# Fitting a helical minibinder to a Burkholderia DUF2622 protein

How does a helix grip a surface that offers few large side chains to hold? This site on a DUF2622 domain-containing protein from Burkholderia is rich in glycine, alanine and valine, with exposed backbone and charged residues around its edge. An 81-residue minibinder has to cover that surface while accommodating its polar groups. All structures and binding effects described here come from computation, not experiment.

Target sequence: MARFVVRVELHSATWQDYENLHVRMNAIGLGRKIQGANGVWHDLPPAEYYGEGDVSRDDVLAGVKAVAEKVKTSFSVLVTESVTSAWYNLPLSK

Starting binder: MSKELERLFDEFDDLMIELARIYPGSQKLRFEFFKVFIALYKAAEAVPESDKAANEEIAKEMRELIEAVKREIAEVRKAQQ

This is the structural model for those sequences.
């Protein structure tokens, strides 16, 4: 089971473009929340997404490109396969 | 990519958005569906549009994926009634 942190930057985008991206990313299981070891959920920084699956990093990149293309023609994507994550001062999810 | 495959990919996207809306807690399941989609999307990119047999094989697998998502949506809706 691999863990993925994904960052997407849409170029020349509106807030509505980012809302559309969030909906589409969540639909494929890449949500804007991350769970700590204590079971508590935190909101990720803007345009960061988290998911887990038995899939390669490169495949996740290909799939996220396919999703982002539905929102804007120009964007950047970074996919990181993480061992673990640590953070300071991420907001608690409501 | 064939026009039929593009339509199937769009249908998959719409169904996944609906599943997420009616069953927000299905995140891991949605990621498993997405994994299958990635494999098929990559296969479609690798196949010439003129290779009708290969495109039809991918379309068949896309239809099976779509039916699986539809069954999940139906089960969720049934449980809500």
């Amino acid at each position: 089971m691999a863990r993925f942190v994904v960052r997407v930057e849409l170029h020349s985008a509106t807030w509505q473009d980012y809302e559309n991206l969030h909906v589409r990313m969540n639909a494929i299981g890449l949500g804007r929340k991350i769970q700590g070891a204590n079971g508590v959920w935190h909101d990720l920084p803007p345009a960061e997404y988290y998911g887990e699956g038995d899939v390669s990093r490169d495949d996740v990149l290909a799939g996220v490109k396919a999703v982002a293309e539905k929102v804007k023609t120009s964007f950047s994507v970074l996919v990181t396969e993480s061992v673990t994550s640590a953070w300071y001062n991420l907001p608690l999810s409501k | 990519m064939s026009k039929e495959l593009e339509r199937l990919f769009d249908e998959f996207d719409d169904l996944m958005i609906e599943l997420a809306r009616i069953y927000p807690g299905s995140q891991k399941l949605r990621f498993e569906f997405f994994k299958v989609f990635i494999a098929l999307y990559k296969a479609a990119e690798a196949v010439p549009e003129s290779d009708k047999a290969a495109n039809e094989e991918i379309a068949k697998e896309m239809r099976e994926l779509i039916e699986a998502v539809k069954r999940e949506i139906a089960e969720v809706r049934k449980a809500q009634q």

The binder faces the target with helices 1 and 2. Each step makes substitutions in the template, the best design so far, and is judged against it. The template changes only when a step improves on it.

## Step 1: Q27T/I38P

What happens when helix 2 receives a threonine and a proline?

Result: The pair is predicted to be strongly damaging. Binder T27 still touches target G29 but lacks the glutamine's hydrogen bonds to the backbone of G29 and Y50. Binder P38 stays against target D59 and G63, while binder K35 loses its hydrogen bond to the target's D54 backbone. Shorter reach and a proline-distorted helix are both plausible causes.

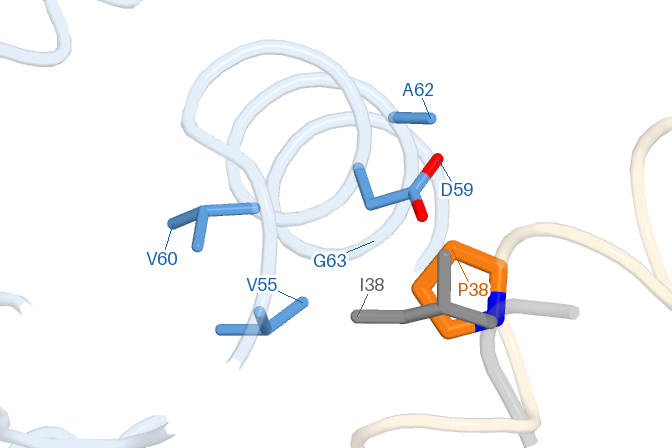
I38P near target V55, D59 and G63, with the old side chain gray, the new one orange and target residues blue. In every panel, a dashed line is a polar contact in that particular model; the discussion ignores those that don't recur across predictions.

## Step 2: K35H

Can histidine stand in for this helix 2 lysine?

Result: The change is predicted to be tolerated, with no gain. Binder H35 keeps the contact with target V55 and gives up the hydrogen bond to the D54 backbone, which therefore seems dispensable.

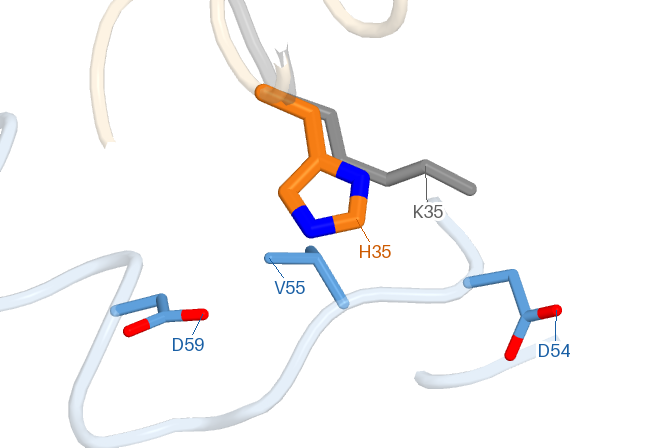
K35H beside target D54, V55 and D59.

## Step 3: I17L/R30A

How does the binder respond to leucine in helix 1 and alanine in helix 2?

Result: The prediction is strongly damaging. Binder R30 hydrogen-bonds to target N26 and to the backbone of N26 and A27, whereas A30 merely touches target I28. Binder L17 keeps target V23 but trades A27 for R24. Losing the arginine's bonds is a likely cost, though the leucine may contribute.

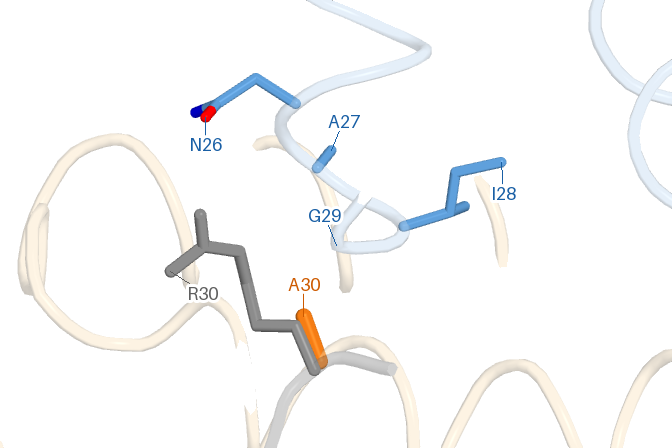
R30A with target N26, A27, I28 and G29.

## Step 4: Y41S

What follows from shrinking this helix 2 tyrosine to serine?

Result: This is predicted to be tolerated, leaving the design about level. Binder Y41 rests against target A66, which serine only grazes, so the ring appears to add little.

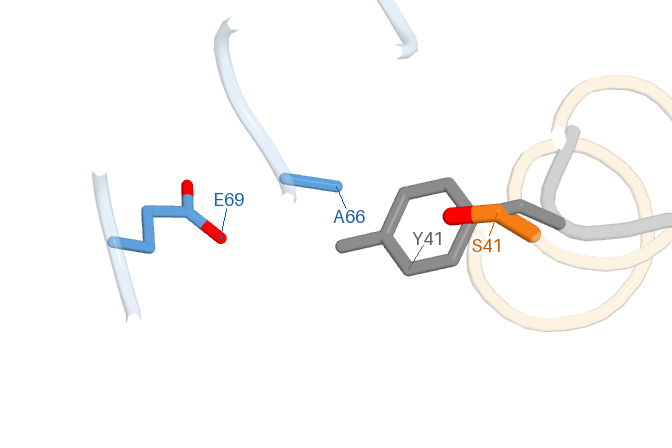
Y41S near target A66 and E69.

## Step 5: F37M

What does a flexible methionine do in place of this helix 2 phenylalanine?

Result: F37M is predicted to be advantageous and enters the template. Binder F37 touches target A66, yet M37 has no lasting contact with the target, so its contacts do not explain the gain. Removing a rigid ring may let neighbouring side chains settle. In the new template, binder D13 forms a salt bridge with target R24, and binder Y41 hydrogen-bonds to target E69.

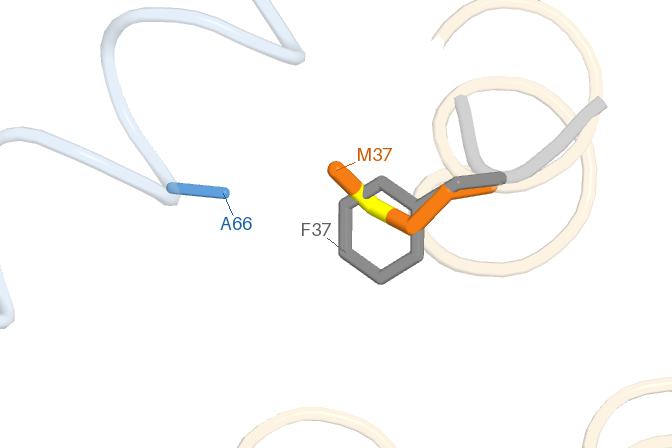
F37M beside target A66.

## Step 6: M16I/I17Y

How do a branched and an aromatic side chain fare together in helix 1?

Result: Together they are predicted to be strongly damaging. Binder I16 touches target A27 as methionine does, but Y17 keeps only V23 of the isoleucine's target partners, V23 and A27. The new links to target R24 and E69 also vanish. The tyrosine may fit poorly, although neither substitution is tested alone.

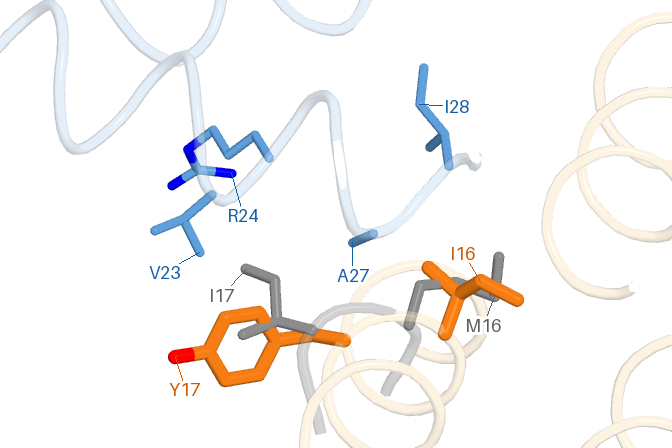
M16I/I17Y facing target V23, R24, A27 and I28.

## Step 7: A53E

Does a negative charge in helix 3 make a difference?

Result: The predicted effect is neutral. Neither alanine nor glutamate at binder position 53 engages the target, which fits the unchanged outcome.

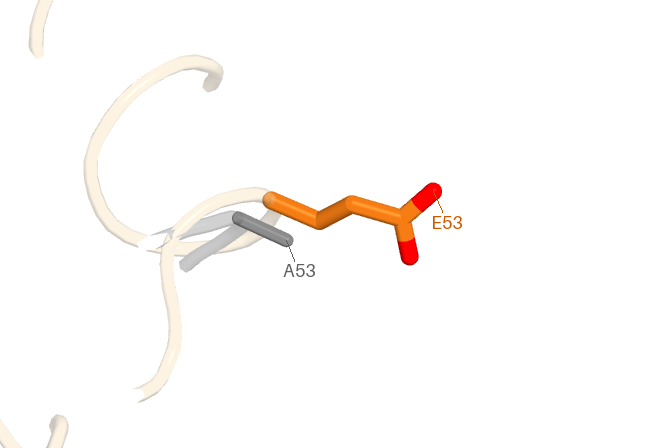
A53E, with no target residue close enough to be drawn.

## Step 8: M16A/K35V

What if a long side chain on each interface helix is shortened?

Result: The pair is predicted to be tolerated, without improving on the template. Binder A16 still meets target A27, and V35 meets target V55 without bonding to the D54 backbone. Binder F9 gains contact with target A66 and K70, and binder D13 leans against K70, while the bond to target E69 goes. These gains and losses may balance.

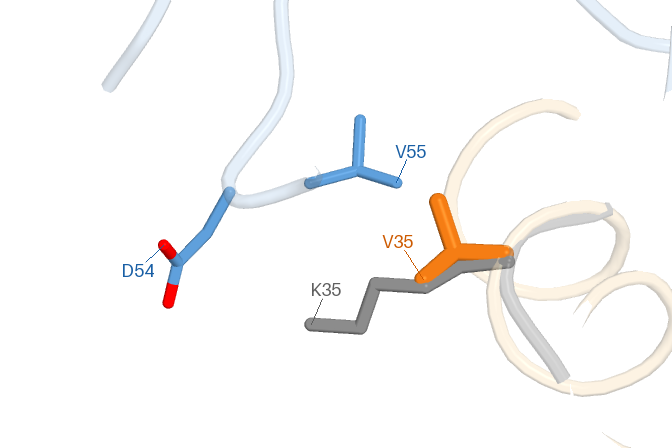
K35V next to target D54 and V55.

## Step 9: Y41R

How does arginine compare with tyrosine at this helix 2 position?

Result: It is predicted to be tolerated, with no real change. Binder R41 keeps the contact with target A66 but forms no salt bridge with nearby E69, and the tyrosine's hydrogen bond is lost. The links from binder D13 to target R24 and from binder K42 to target A62 also lapse, at no evident cost.

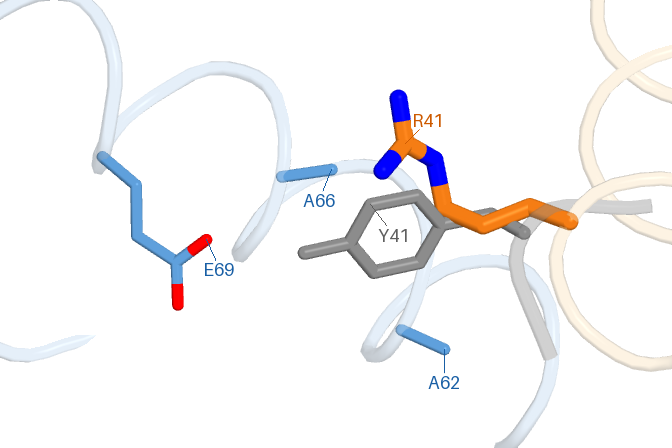
Y41R with target A62, A66 and E69.

## Step 10: R30K

Are arginine and lysine interchangeable here in helix 2?

Result: The swap is predicted to be strongly damaging. Binder K30 still hydrogen-bonds to target N26 and its backbone, but not to the A27 backbone. Binder I17 loses target A27 too, and the links to target R24 and E69 drop out. Since the charge is unchanged, geometry probably matters: arginine's flat guanidinium group can bridge neighbouring carbonyls in a way that lysine's amine does not reproduce here.

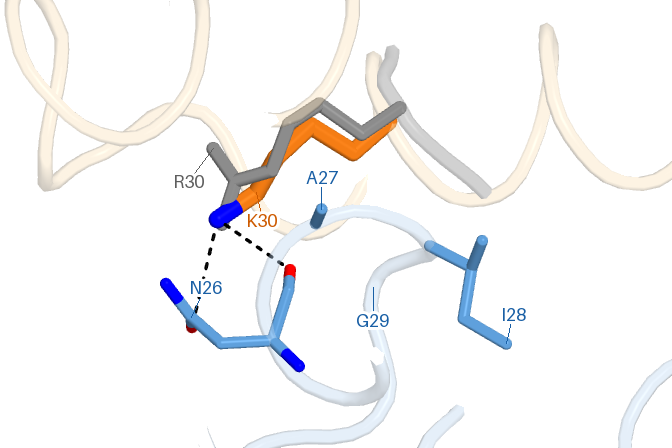
R30K beside target N26, A27, I28 and G29.

## Step 11: Y41S/K42H

What do serine and histidine do side by side in helix 2?

Result: This combination is predicted to be damaging. Binder S41 no longer reaches the target. Binder K42 forms a salt bridge with target D59 and lies against A62, whereas H42, shorter and mostly uncharged, only brushes them. Y41S is tolerated on the earlier template in step 4, so the lost lysine is the likelier cause.

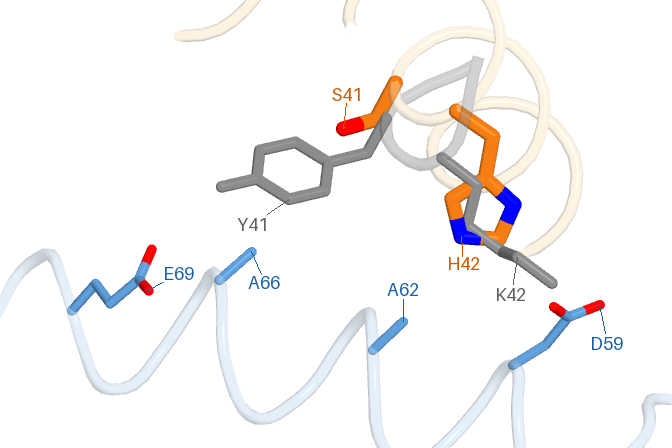
Y41S/K42H near target D59, A62, A66 and E69.

## Step 12: R30K/F34M

How does R30K behave alongside a methionine one helical turn away?

Result: Prediction rates the pair as strongly damaging. Binder K30 again misses the target's A27 backbone. Binder F34 spans target I28 and G63, while M34 reaches only I28. R30K is very costly alone, so the methionine's share is unknown.

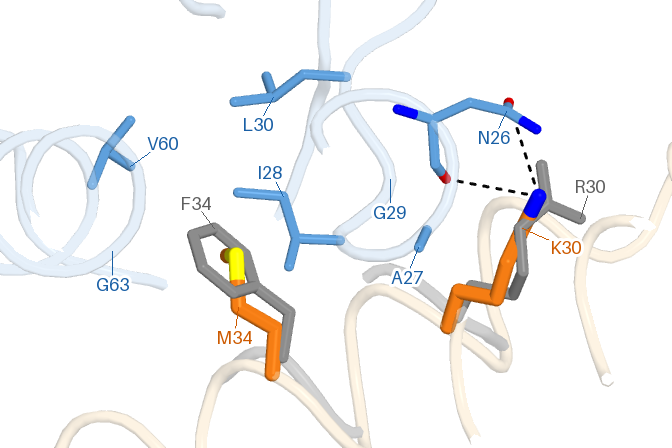
R30K/F34M with target N26, A27, I28 and G63.

## Step 13: M16W/F31S

What comes of adding a ring to helix 1 while removing one from helix 2?

Result: The exchange is predicted to be strongly damaging, and the binder cannot be placed reliably on the target. In the template, binder F31 covers target G29, L30, G51, E52, G53 and V55. Glycines leave room for a ring to lie close to the backbone, and serine probably cannot fill that space. Binder W16 might also crowd target A27.

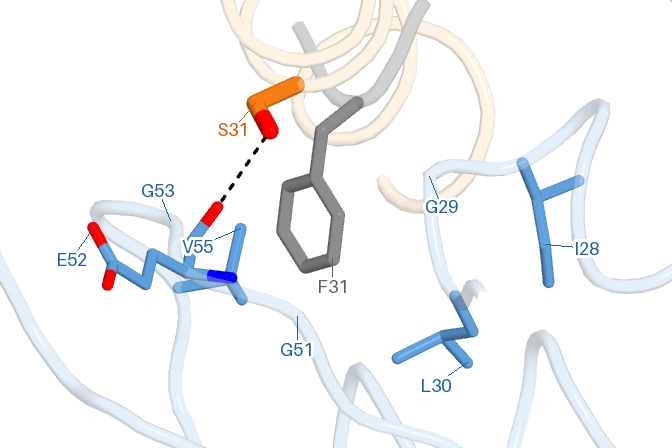
F31S with target G29, L30, G51, E52, G53 and V55.

## Step 14: R30K/F34L

And if leucine accompanies R30K in helix 2?

Result: This too is predicted to be strongly damaging. Binder K30 touches target N26, A27 and G29 but now makes no hydrogen bonds to them. Binder L34 keeps target I28 and loses G63. The ring seems to have the better reach, but R30K again masks its importance.

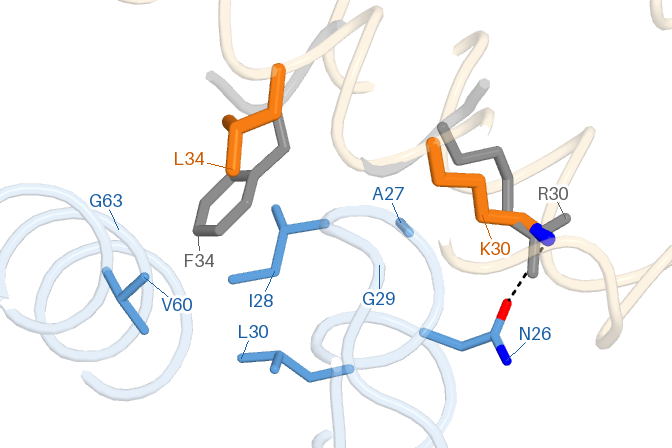
R30K/F34L facing target N26, A27, I28 and G63.

## Step 15: K42W

How does tryptophan perform in place of this helix 2 lysine?

Result: A strongly damaging effect is predicted. Binder W42 keeps the contact with target A62 and hydrogen-bonds to D59, but the salt bridge is gone, as are the links to target R24 and E69. A bulky, neutral donor appears to be a poor replacement for a positive charge beside this aspartate.

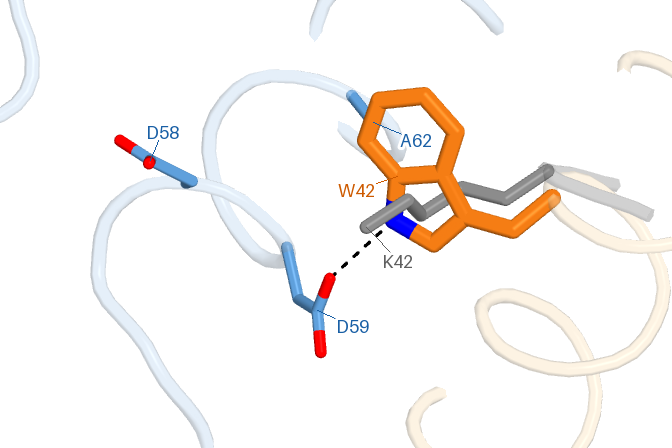
K42W near target D58, D59 and A62.

## Step 16: D10E/K42D

What is the effect of lengthening an acid in helix 1 and introducing another in helix 2?

Result: These substitutions are predicted to be strongly damaging. Binder E10 loses the aspartate's salt bridge with target K70, and binder D42 puts a negative charge close to target D59. Repulsion there would fit the other results at position 42, although either change could contribute.

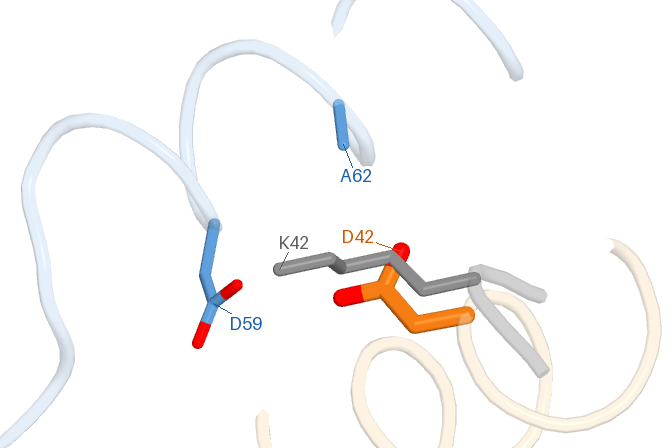
K42D beside target D59 and A62.

## Step 17: F9W/I38K

How do tryptophan in helix 1 and lysine in helix 2 work together?

Result: The predicted outcome is strongly damaging, with no dependable binding arrangement. In the template, binder F9 only skims target K70, while I38 sits against target D59 and G63. Lysine might be costly to bury there despite the nearby acid, but the larger ring at position 9 cannot be ruled out.

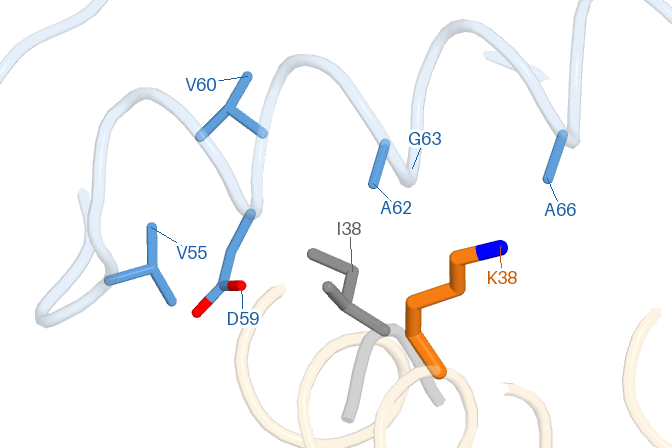
I38K with target V55, D59, A62 and G63.

## Step 18: F31D/K35R

What happens with an aspartate and an arginine on successive turns of helix 2?

Result: The design is predicted to suffer a strongly damaging change, and its position on the target becomes uncertain. Binder D31 replaces a broad hydrophobic ring with a small acid, in a region that includes target E52 and D54. Position 35 accepts histidine and valine in earlier steps, so the loss of F31 is the more probable cause.

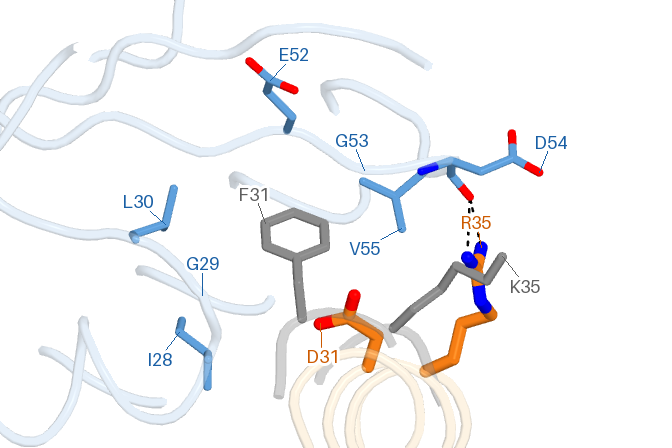
F31D/K35R near target G29, L30, E52, G53, D54 and V55.

## Step 19: D13L/K35V

What if a charged residue on each interface helix becomes hydrophobic?

Result: The pair is predicted to be advantageous and joins the template. Binder L13 gives up salt bridges with target R24 and K70 for light contact with I28, V67 and K70, while binder V35 keeps target V55. Binder E6 now pairs with target K70, and binder F9 settles against A66 and K70. K35V and the F9 contacts also occur in neutral step 8, which hints that leucine helps, perhaps by suiting its nonpolar neighbours, but neither substitution is isolated.

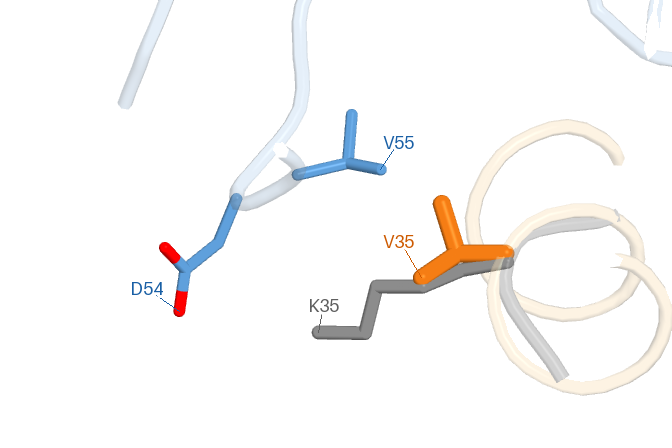
K35V beside target D54 and V55.

## The final design

The best design overall carries D13L/K35V/F37M. It is predicted to be far better than the start, with a confidently modelled interface.

Final binder: MSKELERLFDEFLDLMIELARIYPGSQKLRFEFFVVMIALYKAAEAVPESDKAANEEIAKEMRELIEAVKREIAEVRKAQQ

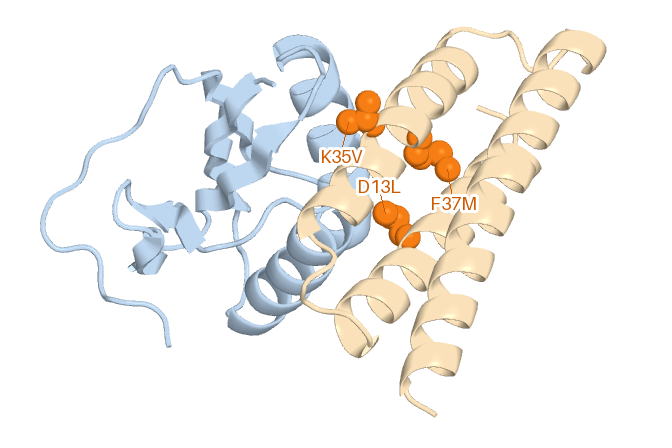
The final complex, with the target pale blue, the binder pale orange and side chains that differ from the start as orange spheres.

## What this target wants

The predictions favor a hydrophobic centre with well-placed polar groups around it. The clearest preferences, each backed by a single substitution, are binder R30, bonding to the target's N26 and A27 backbone, and binder K42, pairing with target D59. Avoid even lysine at 30, and avoid neutral or acidic replacements like those tried at 42.

Paired substitutions give less direct support for the rest of the interface. They favor keeping the binder's aromatic F31 over the target's glycine-rich patch, aliphatic I38 against target G63 and I17 against target V23 and A27. Avoid small polar residues at 31, and proline or lysine at 38. Binder Q27 supplies backbone hydrogen bonds and F34 spans target I28, G63 and V67, so both are sensible to retain, though their separate contributions are unknown.

Around target K70, the favored design keeps binder acids E6 and D10, with hydrophobic F9 and L13 alongside. Methionine is preferred to phenylalanine at binder position 37. Binder positions 35, 41 and 53 accept varied side chains, and 16 accepts alanine, making these the places with the most predicted freedom.